Interviewer: What chemical problem does this site pose?

Designer: A binder must cover exposed hydrocarbon on a helix and nearby loops while accommodating the polar and charged groups around it. The target is a PepSY domain-containing protein from Siccirubricoccus, and the binder is a nanobody. All structures and binding outcomes here are model predictions, so experiments might disagree.

Interviewer: The target sequence is: MRIVLTFLLLLATSALAQEPAWLTPDQVRIVLQARGFTDIEGLERQGNDFVVRQAKRYGTPVRDLRLDAVTGQPREAPLLTEAQAREMLRDRGYTEVTEIGREGDTIHLRAVREGTPTEISIDARTGVVKR

The starting nanobody, numbered sequentially rather than by antibody convention, is: QVQLQESGGGLVQPGGSLRLSCAASGRISESAEMSWFRQAPGKEREFVATAEWADWNIFYADSVQGRFTVSRDNAKNTVYLQMNSLKPEDTAVYYCAILQNPRGRRLEIYWGQGTQVTVSS

Folding the sequences together gives this model.
């Protein structure tokens, strides 16, 4: 009977010794910098994620980034709204931007560039033009 | 385990050139990123350039775009940073780093020791 009691105590201590493998804020900043992010503001951990309130990626404003706190990989970024997509595309010389529809991670839009009507597709999270 | 060793730093006049090397040993994941960072005294660490290991897509900080070039010698597992048109503001300790997620697991960050670059006016 005494041997069983000792065995249970060892199991309890082993379970409590396991630490979360979270990245530090400095490591997350390094990952973000290596992926083209600058002007990083509001970096903090929220549970198993790191959140960045505001940054720029290759000069383009990005808000509310969320990264896995262990792997440093991005969580699903919020999808761009039509207004956000219009604003981003306006900075690239597109006007009269109207969303036609969405399919998965792709936004289909109608716009005018250099006076010419065109249809474009962009990534719904980054705004990068797709071919 | 990845180990990194930088070399090629030194003293150079404004307008001069240097080529830094980063020799890597150990197992590098195909999803790895090889990056160059620098840090001047009293300043925060600054991103310089990164290269995706598998596809060799390269990204530069605005401050070095057009002056610095990243290249690789696959036979030697060595990455280079060619620095041209050097300015006093490029004075810093330069570090290479590898960032990787083997098997999609925890991020691993490996650093070299750093190499000093001094551009004297």
């Amino acid at each position: 009977m005494r041997i069983v009691l000792t065995f249970l105590l060892l199991l309890a201590t082993s379970a409590l010794a396991q630490e979360p493998a979270w990245l530090t804020p400095d490591q997350v900043r390094i990952v973000l910098q290596a992926r083209g992010f600058t002007d990083i503001e509001g970096l903090e951990r929220q549970g198993n994620d790191f959140v960045v309130r505001q940054a720029k990626r290759y000069g383009t404003p990005v808000r509310d980034l969320r990264l896995d706190a262990v792997t440093g990989q991005p969580r699903e970024a919020p999808l761009l709204t039509e207004a956000q997509a219009r604003e981003m595309l306006r900075d690239r010389g597109y006007t009269e931007v109207t969303e036609i529809g969405r399919e998965g991670d792709t936004i289909h839009l109608r716009a005018v560039r250099e006076g010419t009507p065109t249809e474009i597709s962009i990534d719904a999270r980054t705004g990068v033009v797709k071919r | 385990q990845v180990q990194l060793q930088e070399s090629g730093g030194g003293l150079v006049q404004p307008g001069g050139s240097l080529r830094l090397s980063c020799a890597a040993s150990g197992r590098i994941s195909e999803s790895a990123e090889m990056s160059w960072f620098r840090q001047a005294p009293g300043k925060e660490r600054e991103f310089v350039a990164t290269a995706e290991w598998a596809d060799w897509n390269i990204f530069y900080a605005d401050s070095v775009q057009g002056r610095f070039t990243v290249s690789r010698d696959n036979a030697k597992n060595t990455v280079y940073l060619q620095m041209n048109s050097l300015k006093p503001e490029d004075t810093a300790v330069y570090y290479c780093a590898i960032l990787q997620n083997p098997r999609g697991r925890r991020l691993e960050i490996y650093w070299g020791q750093g190499t000093q670059v001094t551009v004297s006016s």

Would swapping it for a variant with T50V in CDR2 and R106L in CDR3 improve our hit?

Designer: No, a large predicted setback. In the parent sequence, binder Thr50 rests on target Ala34, and binder Arg106 against target Ala21 and Val70. The variant has no reliable placement. Both replacements remove polar groups, but their effects cannot be separated.

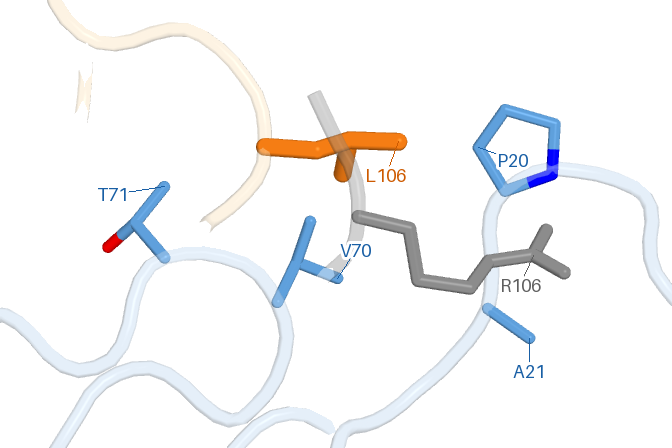
R106L is shown near target Ala21 and Val70, with the old side chain gray, the new one orange and target residues blue. The close-ups each come from a single predicted structure, whose polar contacts are dashed; a bond that most other predictions lack is treated as absent in the text.

Interviewer: Does I58A in CDR2 with L99I in CDR3 reduce binding?

Designer: No, predicted binding increases, and both replacements enter the parent sequence. Binder position 58 makes no lasting contact either way. Binder Leu99 touches target Ile30 and Val31, whereas Ile99 keeps only Val31. Elsewhere, binder Glu33 gains packing against target Arg35, and binder Arg106 a hydrogen bond to the target's Trp22 backbone. The loops may settle better, though neither replacement is isolated.

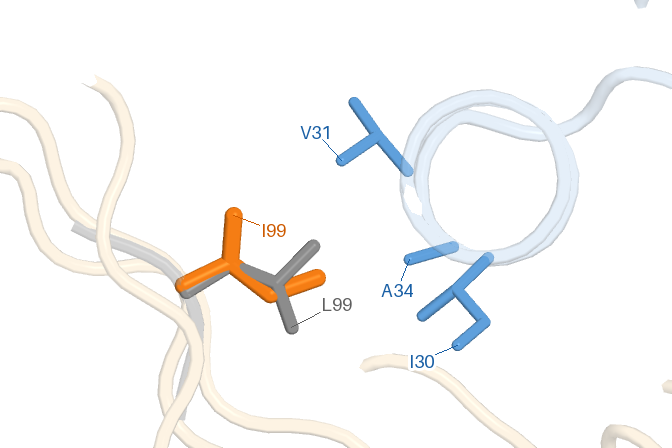
L99I is shown beside target Ile30, Val31 and Ala34.

Interviewer: Summarise the binding consequence of N101F with R105Q, both in CDR3.

Designer: Reduced binding, as modelled. Binder Asn101 hydrogen-bonds to target Gln73 and the Thr71 backbone. Phenylalanine instead lies against target Arg35, Gly72 and Gln73. Binder position 105 loses a glancing touch on Thr71, and binder Leu107 its backbone hydrogen bond with target Val70. The new packing seems a poor exchange for polar bonds.

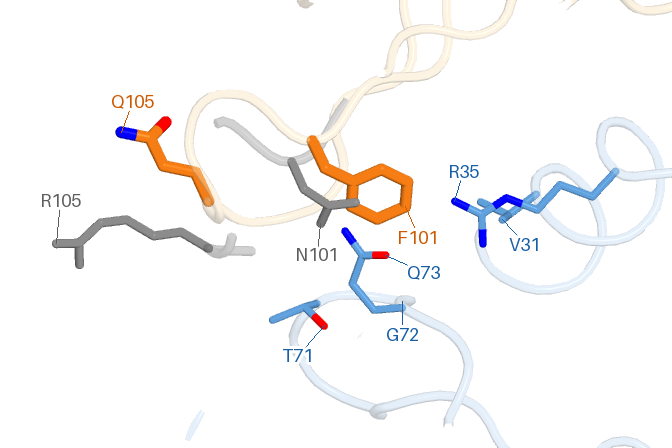
N101F and R105Q are shown with target Arg35, Thr71, Gly72 and Gln73.

Interviewer: Would adopting F59L in CDR2 with I109S in CDR3 improve our hit?

Designer: No, a severe computed setback, with no trustworthy bound arrangement. Binder Phe59 covers target Gly36, Thr38 and Tyr58, while binder Ile109 meets target Gln27 and Ile30. Both replacements shrink hydrophobic surfaces, and either could be responsible.

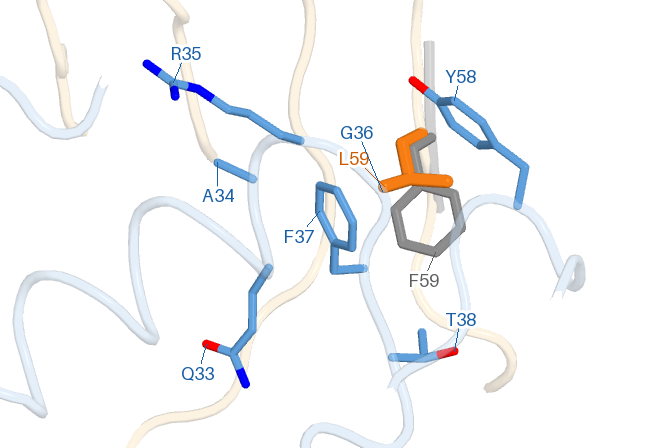
F59L is laid onto the parent's pose near target Gly36, Thr38 and Tyr58.

Interviewer: Does T50I alone reduce binding?

Designer: Yes, predicted binding falls sharply. Binder Thr50 now both touches target Ala34 and hydrogen-bonds to its backbone. Isoleucine keeps the touch but lacks the hydroxyl for that bond, and the nanobody shifts. The missing bond, perhaps with the extra bulk, is the likely cost.

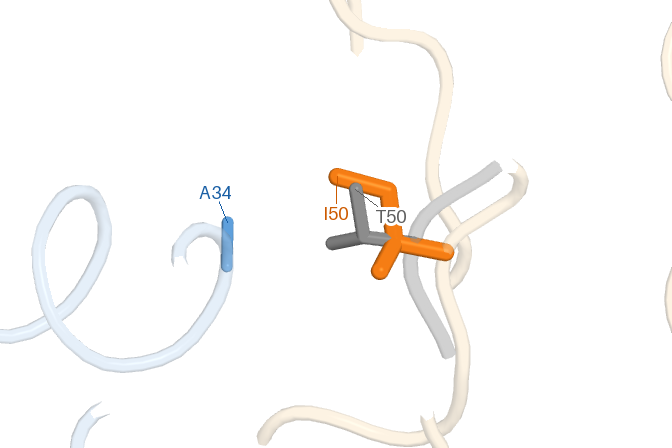
T50I is shown next to target Ala34.

Interviewer: Sum up the effect of I99P with R105Q.

Designer: Weaker predicted binding. Binder Ile99 sits against target Val31, but proline only grazes Val31 and Ala34. Binder position 105 still just brushes target Thr71, while framework Phe47 loses Ala34. Looser helix packing could explain this, though Gln105 may contribute.

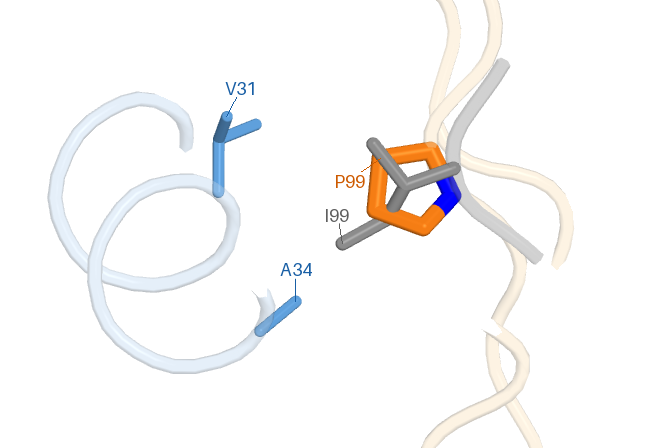
I99P is shown near target Val31 and Ala34, with the parent laid onto the new pose.

Interviewer: Would switching to the N101Q variant be an improvement?

Designer: No, a modelled setback. Glutamine still hydrogen-bonds to target Gln73, but merely touches Thr71 instead of bonding to its backbone. Binder Arg106 and Leu107 also lose contacts with target Val70. An extra methylene apparently carries the amide too far.

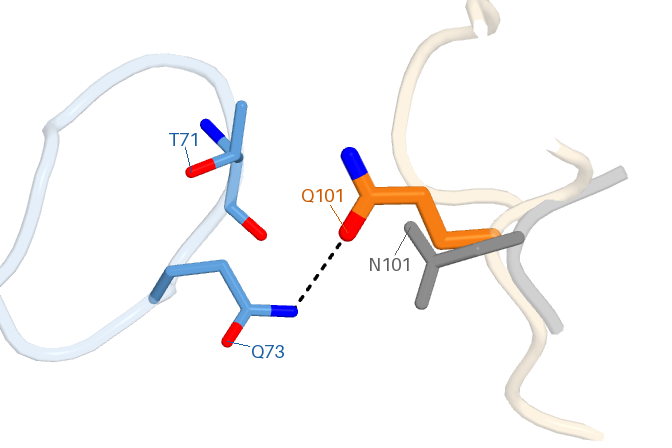
N101Q is shown by target Thr71 and Gln73, with the parent laid onto the new pose.

Interviewer: Does T50R weaken binding?

Designer: Yes, it is predicted to. Arginine keeps the hydrogen bond to the target's Ala34 backbone but gives up threonine's packing there, and binder Arg106 loses its bond to target Trp22. The penalty is milder than isoleucine's, suggesting that both roles matter, the bond perhaps more.

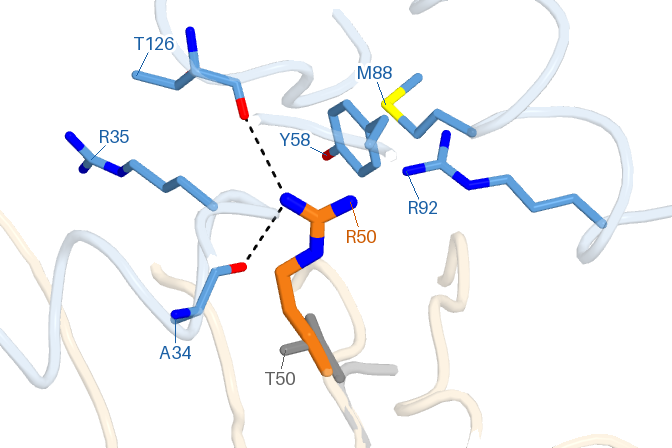
T50R is shown near target Ala34, Arg35 and Tyr58, with the parent laid onto the new pose.

Interviewer: What is the binding consequence of L107N in CDR3?

Designer: Greatly reduced binding is expected, and no convincing complex emerges. Binder Leu107 nestles against target Leu23, Val31 and Thr71. Asparagine is similar in size but polar, probably a poor match for that largely greasy patch.

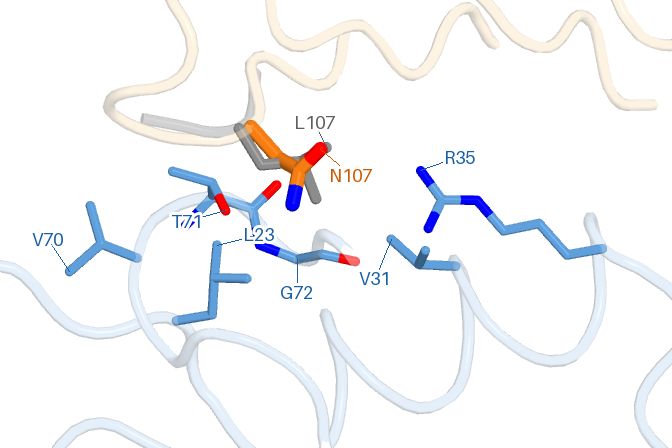
L107N is laid onto the parent's pose near target Leu23, Val31 and Thr71.

Interviewer: Would taking E33A in CDR1 with R103K in CDR3 improve our hit?

Designer: Yes, a predicted improvement, and both are carried forward. Binder Glu33 forms a salt bridge with target Arg35, whereas Ala33 touches target Ala34. The nanobody shifts, and its Glu52 takes over the bridge while its Ser31 backbone also bonds to Arg35. Binder Ile99 gains target Ile30, although binder Leu107 loses its backbone bond with target Val70. Binder position 103 has no stable contact before or after, which hints at alanine's role without isolating it.

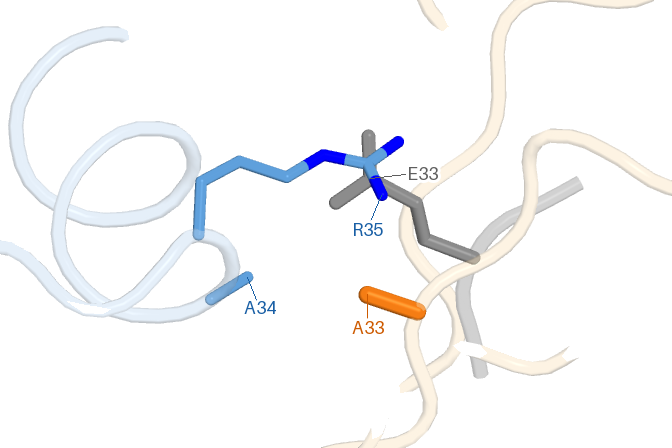
E33A is shown beside target Ala34 and Arg35.

Interviewer: Does I99R reduce binding?

Designer: Yes, drastically in the prediction, leaving no dependable pose. Binder Ile99 lies on target Ile30, Val31 and Ala34. Arginine would presumably bury a long, charged side chain against that nonpolar face.

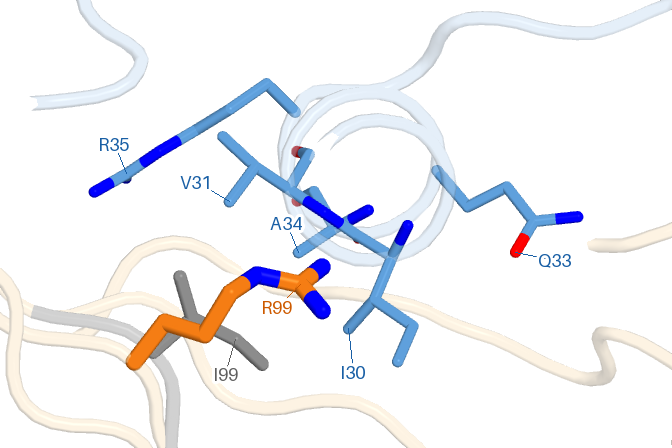
I99R is laid onto the parent's pose near target Ile30, Val31 and Ala34.

Interviewer: Summarise the consequence of N101D with I109T.

Designer: Much weaker computed binding, without a credible placement. Binder Asn101 bonds to the target's Thr71 backbone, and binder Ile109 touches target Gln27. Aspartate adds charge and removes a hydrogen-bond donor, while threonine offers less hydrocarbon. Either might hurt.

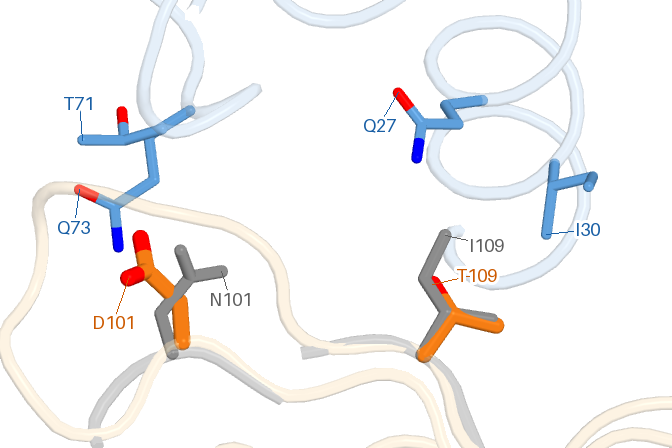
N101D and I109T are laid onto the parent's pose near target Gln27, Ile30, Thr71 and Gln73.

Interviewer: Would T50F with F59Y improve on the parent sequence?

Designer: No, a major predicted setback, and the pose becomes uncertain. Phenylalanine at binder position 50 removes the hydroxyl that bonds to target Ala34, while tyrosine at 59 adds one near target Thr38 and Tyr58. The first echoes T50I, but tyrosine's own effect is unknown.

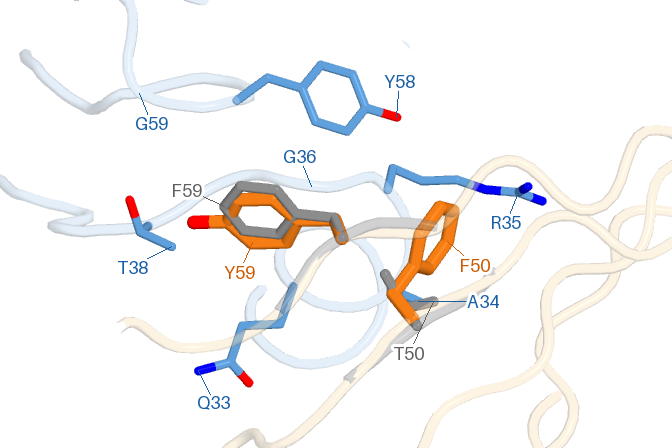
T50F and F59Y are laid onto the parent's pose near target Ala34, Thr38 and Tyr58.

Interviewer: Does F59M reduce binding?

Designer: No, predicted binding holds, and the parent sequence keeps Phe59. Methionine covers the same target residues, Gly36, Thr38 and Tyr58, so an aromatic ring seems unnecessary. A new salt bridge from binder Glu52 to target Arg57 brings no net advantage.

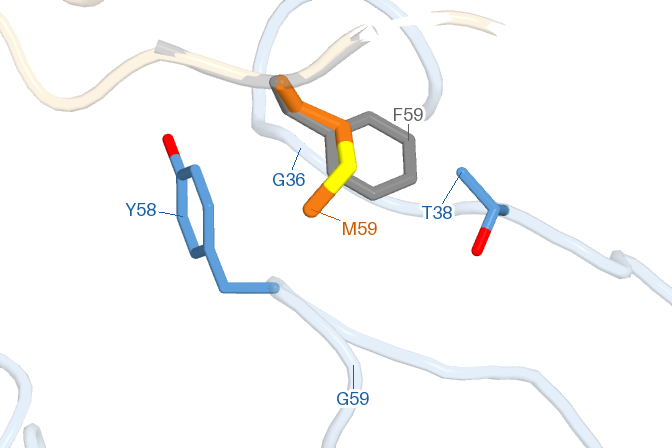
F59M is shown by target Gly36, Thr38 and Tyr58, with the parent laid onto the new pose.

Interviewer: How would you summarise A33W with S35M, both in CDR1?

Designer: Strongly reduced binding, as modelled. Binder Trp33 extends alanine's contact with target Ala34, bonding to its backbone and touching Arg35. Binder Met35 reaches target Ile30, Gln33 and Ala34, where serine only skims Ala34. However, the nanobody moves, and its Ser31 and Glu52 lose their bonds to target Arg35. The added bulk may displace better interactions than it creates.

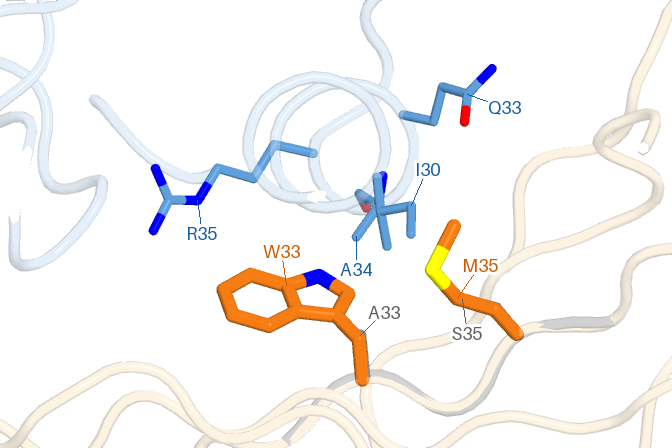
A33W and S35M are shown near target Ile30, Gln33, Ala34 and Arg35, with the parent laid onto the new pose.

Interviewer: Would swapping to the L107P variant improve our hit?

Designer: Yes, a computed improvement, and it is kept. Proline preserves leucine's contacts with target Leu23 and Val31 and adds Thr71. The backbones of binder Asn101, Pro102 and Gly104 gain hydrogen bonds to target Gln73. The ring may brace CDR3 in a suitable shape, and the parent sequence has no backbone bond with target Val70 left to lose.

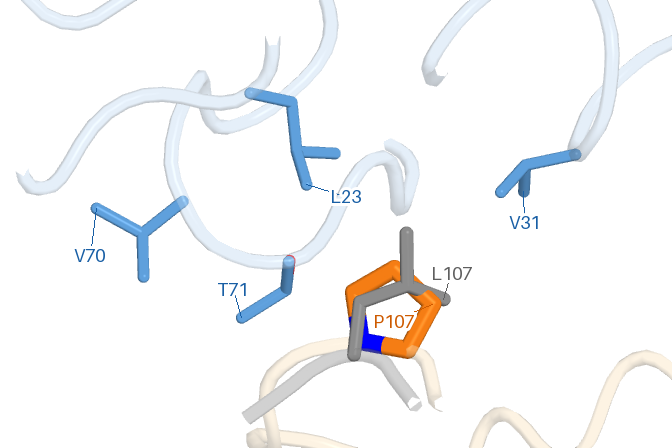
L107P is shown among target Leu23, Val31, Val70 and Thr71.

Interviewer: Which design comes out best overall?

Designer: The one carrying E33A, I58A, L99I, R103K and L107P, predicted to bind far better than the start: QVQLQESGGGLVQPGGSLRLSCAASGRISESAAMSWFRQAPGKEREFVATAEWADWNAFYADSVQGRFTVSRDNAKNTVYLQMNSLKPEDTAVYYCAIIQNPKGRRPEIYWGQGTQVTVSS

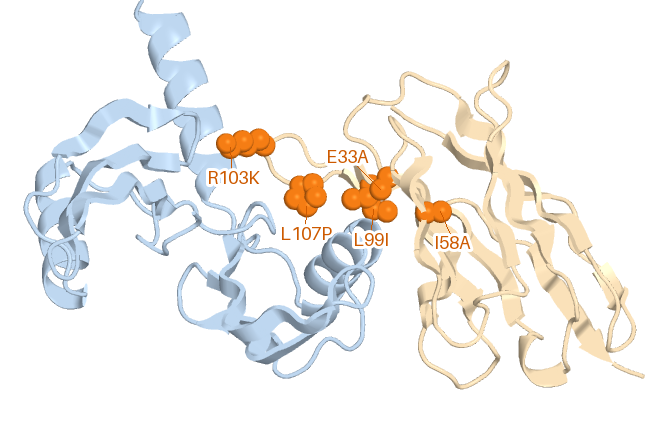
The final complex shows the target in pale blue and the binder in pale orange, with side chains that differ from the start as orange spheres.

Interviewer: What does this target want from a binder?

Designer: The predictions favor compact hydrophobic side chains, with binder Ile99 on the helix at target Ile30 and Ala34, and binder Pro107 over target Leu23 and Val31. Phenylalanine or methionine suits binder position 59. Binder Ile109 and framework Phe37, Arg45 and Trp111 surround target Ile30, though none is varied alone.

They also favor precisely placed polar groups: binder Thr50 and Asn101 bonding to the target backbone at Ala34 and Thr71, and binder Glu52 pairing with target Arg35, alongside a small residue at binder position 33. They disfavor charge at binder position 99, a polar amide at 107, larger residues at 50 or 101, and combined bulk at 33 and 35.